The surface this nanobody covers is a mix of charge and grease: acidic side chains on a helix and a nearby loop, with a hydrophobic patch between them. It belongs to a UvrD-like helicase C-terminal domain-containing protein from Cellulomonas sp. Leaf395.

Target: MRILDVPYERAIGEADDMVDTLLEEGWLPGQIALLATGSRHQLQVELVDGAGHDGYWDGFFAGEEVFWAHVLGFKGLERTVVILAVNGFREIERARTLLYTGLSRARVLLVVVGPRAEIERIGGDGVRKRLERAQVV

Starting nanobody: QVQLVESGGGLVQVGGSLRLSCVVSGSVERPVVMGWYRQAPGKRREMVADITRRGRANYAGSVKGRFTISRDNAKKTSYLQMNNVKPEDTGVYYCRLLSRRIYWGQGTQVTVSS

This is the structural model for those sequences.
Amino acid sequence: MRILDVPYERAIGEADDMVDTLLEEGWLPGQIALLATGSRHQLQVELVDGAGHDGYWDGFFAGEEVFWAHVLGFKGLERTVVILAVNGFREIERARTLLYTGLSRARVLLVVVGPRAEIERIGGDGVRKRLERAQVV
Amino acid sequence: QVQLVESGGGLVQVGGSLRLSCVVSGSVERPVVMGWYRQAPGKRREMVADITRRGRANYAGSVKGRFTISRDNAKKTSYLQMNNVKPEDTGVYYCRLLSRRIYWGQGTQVTVSS
């Protein structure tokens, strides 16, 4: 697991840059998903608007491209590599559950991007201990 | 629409040199990894070399020390310098681009003759 400590407002932009870094390290596009906890990534919005819901999900199942999603829409799914962009939470009461869902979507590599102190506060002791063992980016 | 255009293939004598080029045309977000693959008759397509945006290169063991990959980010171009070529280097050479997805060129023939 890797952690990139940035404010909420920088989480999406830094997560996008992390996609490039992972491709340079040898990960394939179809192995990568970028998940947001707060507002949806603009590319997700554009893909849904342009291709509809079915066309958007066809892109996921084809497995040839980086996939952008919200954590809620990705429940029960996984990718080899997940970038979790913690860009805020719409409902504070559900933030811990949403965070735990996002933290469990990667099969091999999880990259957490967001404000470390807030993520630890929301996730509690178990998340804090995981982050202590993470590679700081 | 994205197209990868290979050039520089052809006939080369054993021990000779050849330079392949691959130009990315069309609208593509920043090319992240550019590379070259090859396929000899009756064999699977295999990696030859690739190079990251920052210039880190990787090579197949069979070409290490003989081939050099480079790129010009401003021109969206990669180059494969093939030195001291051997008969086993004969095949179709394909340009590959990693970005949000994988793109392939149509290939260029390299034939090493004695």

Every structure and outcome here is a computational prediction, with no assay behind it. Numbering runs sequentially along each chain, without an antibody scheme.

At the start, the binder's CDR1 and CDR2 meet the target's helix at D17, D20, L23 and E24, while CDR3 reaches P29, L43, E65, V66 and W68. Each candidate mutates the reference, the best design so far. Mutations always belong to the binder.

## Candidate 1: R30Y, V32F, L98I

Problem: Is the binder with R30Y, V32F and L98I predicted to be weaker or stronger?

Solution: Weaker. In the reference, R30 forms salt bridges with target D17 and D20, V32 rests against D20, L23 and E24, and L98 touches P29. The candidate has no reliable pose. Lost charge or added bulk could be responsible, but the three mutations can't be separated.

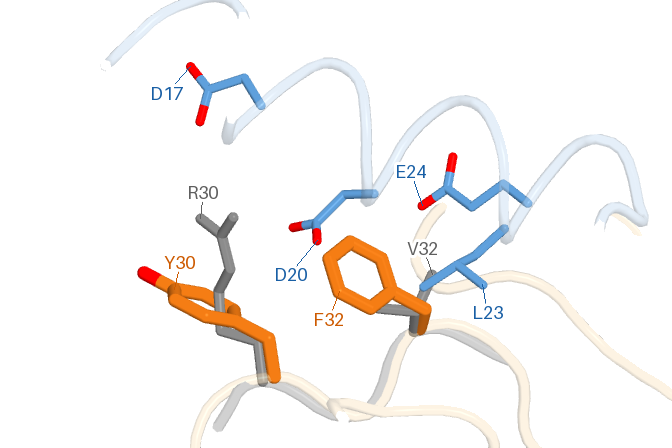
V32F and R30Y laid onto the reference pose near D17, D20, L23 and E24, with old side chains gray, new ones orange and target residues blue. In every panel, a dashed line is a polar contact in that particular model; the description keeps to bonds found in a majority of the models.

## Candidate 2: S99I

Problem: Is the S99I variant expected to bind worse than the reference?

Solution: Yes, worse. S99 in CDR3 only grazes target L23 and P29. Isoleucine might seem suited to such greasy neighbors, yet no dependable pose emerges, and the contacts don't say why.

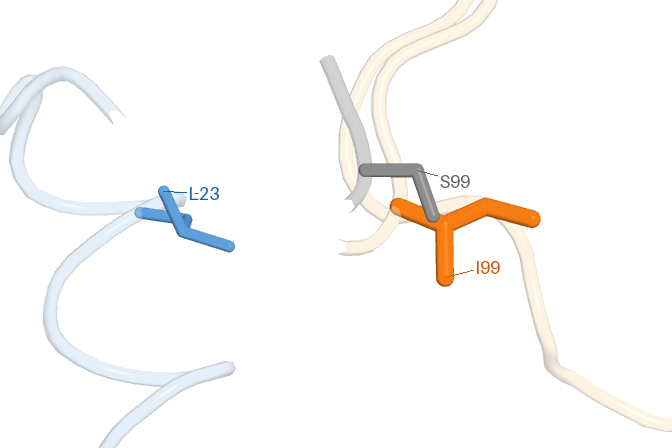
S99I beside target L23.

## Candidate 3: L98V

Problem: Does L98V make this a better binder in the model?

Solution: Yes, a far better one, and it becomes the reference. L98 in CDR3 touches target P29, whereas valine reaches both P29 and L23. Binder V33 also gains contact with E24, though R30 loses its salt bridge to D17. The shorter side chain may let the binder settle closer to the hydrophobic patch.

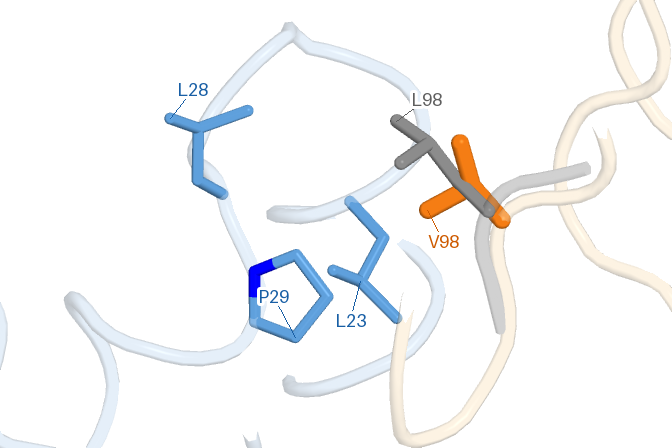
L98V with target L23, L28 and P29.

## Candidate 4: V32L

Problem: Quick sanity check on V32L: predicted gain, loss, or wash?

Solution: A large loss. V32 in CDR1 sits against target D20, L23 and E24, and with leucine the model finds no convincing pose. Both side chains are hydrophobic, so size or branching is the likely issue.

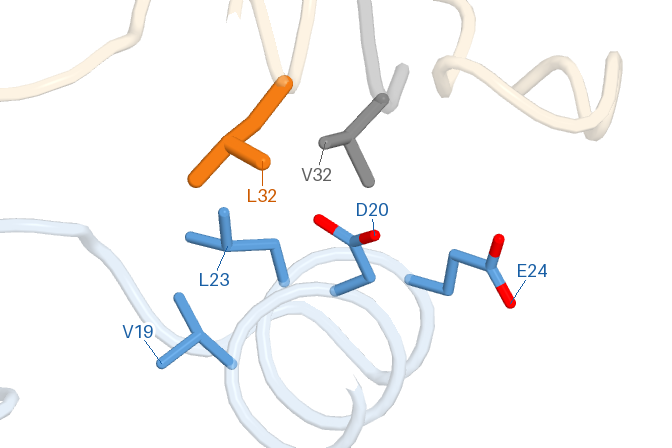
V32L with target V19, D20, L23 and E24.

## Candidate 5: V32Y, T52K, R96V

Problem: With V32Y, T52K and R96V, is modelled binding weaker or stronger?

Solution: Much weaker. In the reference, V32 lies on the helix, T52 in CDR2 touches target E24, and R96 in CDR3 brushes L28. The candidate's pose is uncertain. Tyrosine may crowd the helix, but the other mutations could contribute too.

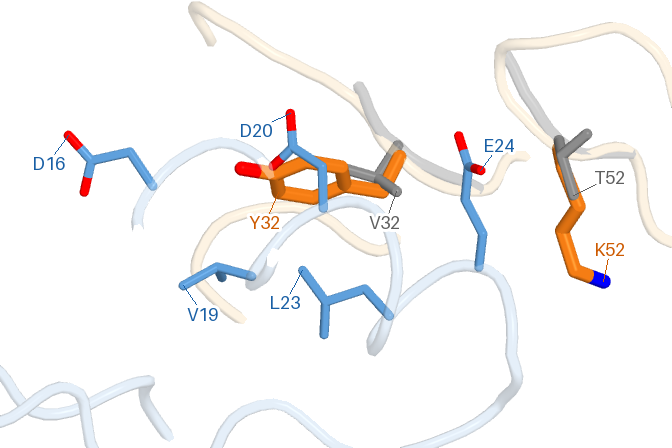
V32Y and T52K laid onto the reference pose near target D20, L23 and E24.

## Candidate 6: V33L, R100W, R101I

Problem: Is the V33L, R100W, R101I variant predicted to bind worse than the reference?

Solution: Yes, far worse. V33 touches target E24, R100 lies against W68 and makes a backbone-to-backbone hydrogen bond with V66, and R101 forms salt bridges with E64 and E65. The candidate has no trustworthy pose. Removing two positive charges beside an acidic surface is a plausible cause, though neither is isolated.

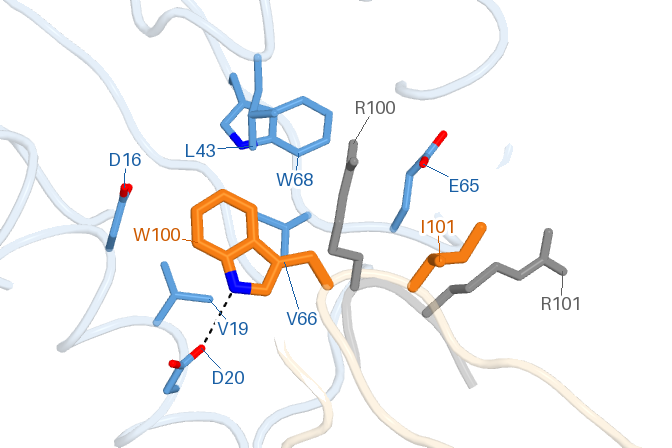
R100W and R101I with target D20, L43, E65, V66 and W68.

## Candidate 7: S99I with V98

Problem: Does S99I improve predicted binding now that the reference carries V98?

Solution: No, it makes it far worse. Serine again barely reaches target L23 and P29, and isoleucine again leaves the pose unresolved. Perhaps serine helps CDR3 hold its shape, which contacts alone wouldn't reveal.

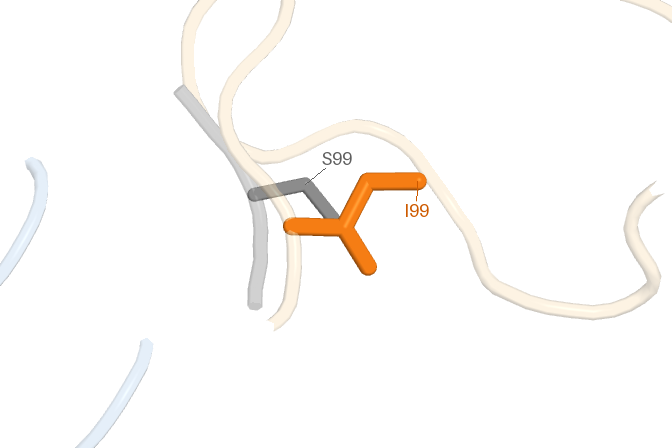
S99I, with no target residue close enough to be drawn.

## Candidate 8: V32H

Problem: Is V32H a computed gain, loss, or wash?

Solution: A large loss. Histidine could in principle hydrogen-bond with target D20 or E24, but valine's snug contact with those residues and L23 gives way to no reliable pose. Every replacement tried here is larger than valine, which suggests that space is tight.

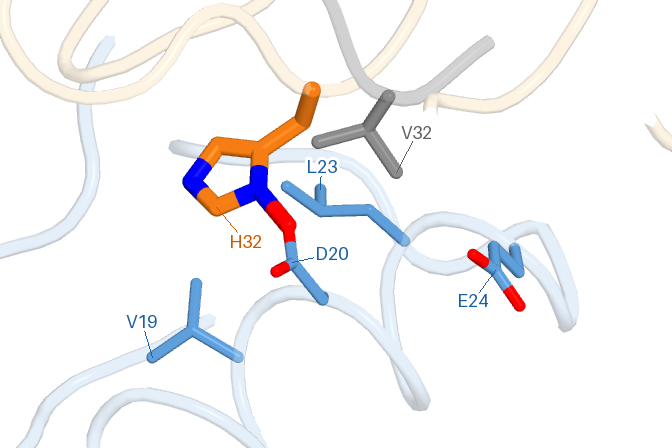
V32H with target V19, D20, L23 and E24.

## Candidate 9: P31M, R56K, R101K

Problem: Should we expect a weaker or stronger binder with P31M, R56K and R101K?

Solution: Stronger, and all three carry forward into the reference. Position 31 in CDR1 has no stable target contact before or after. K56 in CDR2 loses arginine's hydrogen bond to the target E24 backbone, and K101 keeps the salt bridge with E65 but drops E64. Elsewhere, binder R30 gains packing against D20, and R100 against L43. These contacts don't clearly explain the improvement, and no single mutation can claim it.

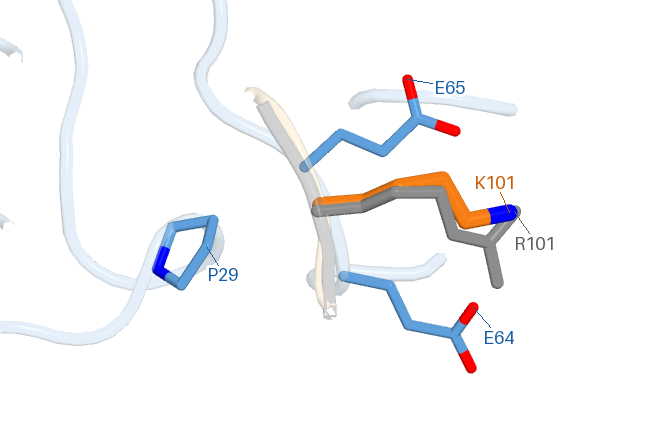
R101K with target P29, E64 and E65.

## Candidate 10: T52D, R100Y, K101D

Problem: Does the T52D, R100Y, K101D variant bind worse than the reference in the model?

Solution: Yes, far worse. In the reference, T52 touches target E24, R100 meets L43, V66 and W68, and K101 pairs with E65. No credible pose remains. Repulsion is a reasonable guess, since two aspartates replace residues that face glutamates, but R100Y may matter as well.

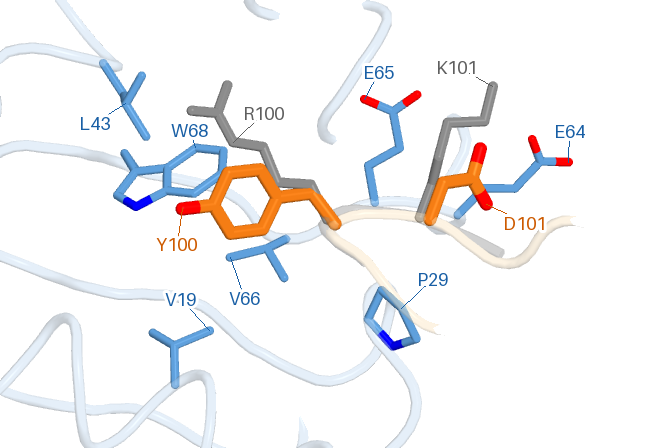
R100Y and K101D with target L43, E64, E65, V66 and W68.

## Candidate 11: K101L

Problem: Is K101L predicted to make this a better binder?

Solution: No, a worse one. Leucine still leans on target E65 but cannot form lysine's salt bridge, and binder R100 loses touch with L43. This lone mutation suggests that positive charge helps at this CDR3 position.

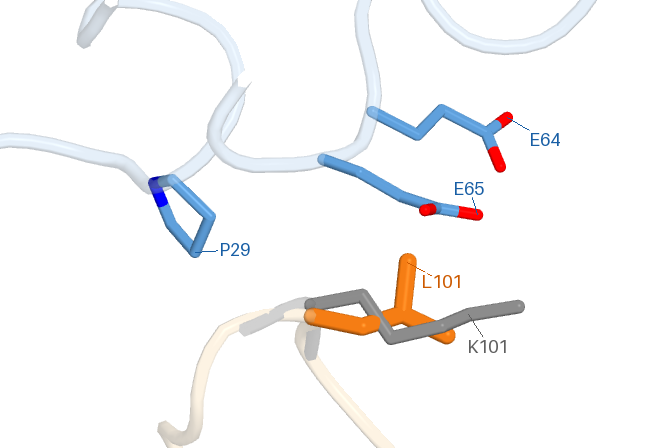
K101L with target P29, E64 and E65.

## Candidate 12: E29Y

Problem: Quick check on E29Y: modelled gain, loss, or wash?

Solution: A gain, and it joins the reference. E29 in CDR1 hardly touches target L43, while tyrosine packs against L43 and D16 and hydrogen-bonds to D16. Binder R30 shifts its packing from D20 to D16, R54 gains a salt bridge with E24, and R100 loses L43. A ring with a hydroxyl seems to suit this partly greasy, partly acidic spot.

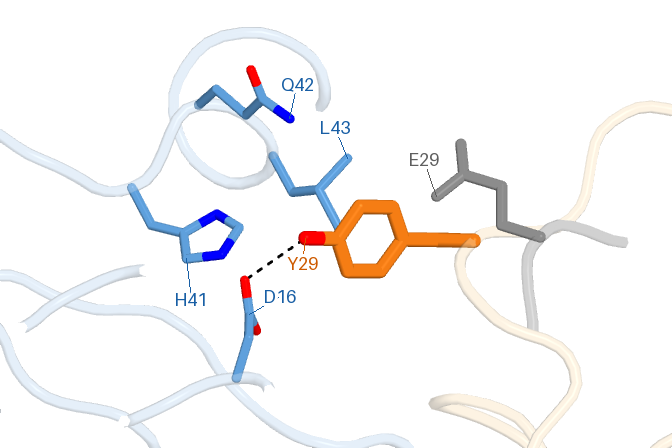
E29Y with target D16, H41, Q42 and L43.

## Candidate 13: Y29G

Problem: Does the binder with Y29G come out weaker or stronger in the prediction?

Solution: Weaker. Glycine keeps none of tyrosine's contacts with target D16 and L43, and binder R30 stops packing against D16. Tyrosine therefore seems to offer more than the removal of glutamate's negative charge.

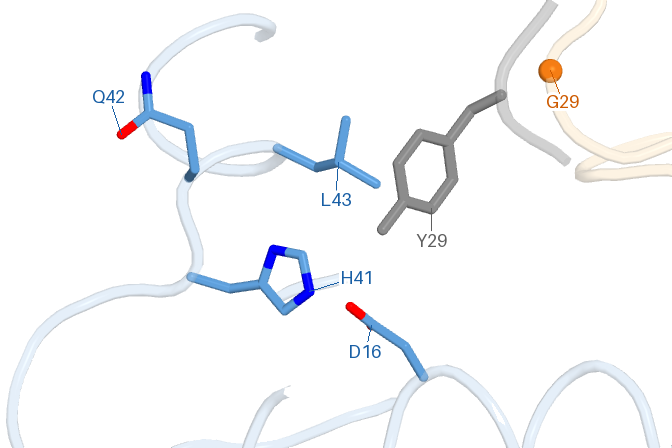
Y29G with target D16, H41, Q42 and L43.

## Candidate 14: V33I

Problem: Is the V33I variant expected to bind worse than the reference?

Solution: No, they're comparable, and the reference keeps valine. Either side chain at this CDR1 position rests against target E24, so the extra carbon appears to fit without adding anything.

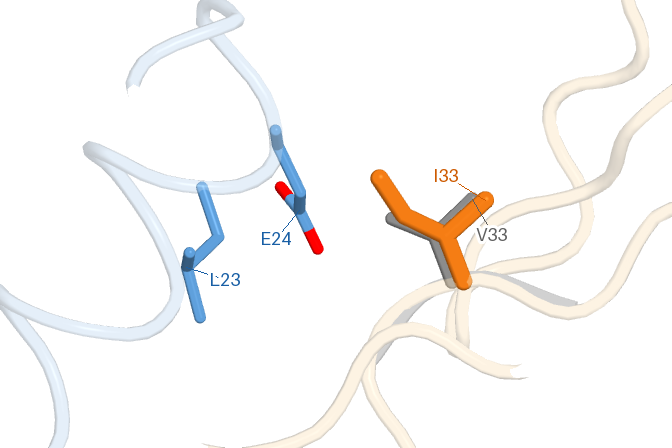
V33I with target L23 and E24.

## Candidate 15: Y29T

Problem: Does Y29T make for a better binder, as computed?

Solution: No, a worse one. Threonine loses tyrosine's hold on target D16 and L43. Binder R30 shifts its packing from D16 back to D20, and R54 loses its salt bridge with E24. Threonine has a hydroxyl too, but probably lacks the reach.

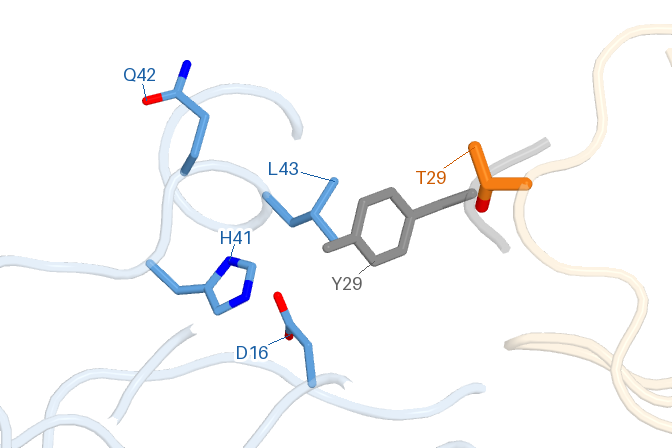
Y29T with target D16, H41, Q42 and L43.

## What this target wants

The best design is candidate 12, which carries E29Y, P31M, R56K, L98V and R101K. It is predicted to bind far better than the start, with a confidently modelled interface.

Final nanobody: QVQLVESGGGLVQVGGSLRLSCVVSGSVYRMVVMGWYRQAPGKRREMVADITRRGKANYAGSVKGRFTISRDNAKKTSYLQMNNVKPEDTGVYYCRLVSRKIYWGQGTQVTVSS

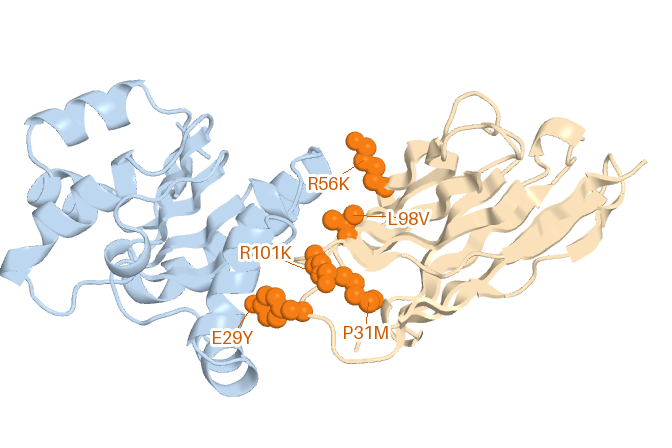
The whole final complex, with the target pale blue, the binder pale orange and side chains that differ from the start as orange spheres.

The predictions favor positive side chains facing the target's acids. In the final model, binder R30 pairs with target D17 and D20, R53 with D20, and R54 with E24. R100 forms salt bridges with D16 and D20, packs against V19, V66 and W68, and hydrogen-bonds to the backbones of D16 and V66. Beside target E65, lysine at 101 does better than leucine, although the final model shows only packing there.

They also favor compact side chains against the helix: valine at binder positions 32 and 98 by target L23, and valine or isoleucine at 33, which joins T52 on E24. Binder I102 covers target P29. Position 29 is where a large side chain pays off, with tyrosine spanning target D16 and L43.

The changes to avoid, by these predictions, are larger residues at binder position 32, isoleucine at 99, small residues at 29 and loss of the charge at 101. Replacing R30 or R100, or putting aspartate at 52 or 101, also looks risky, though those mutations appear only in combinations.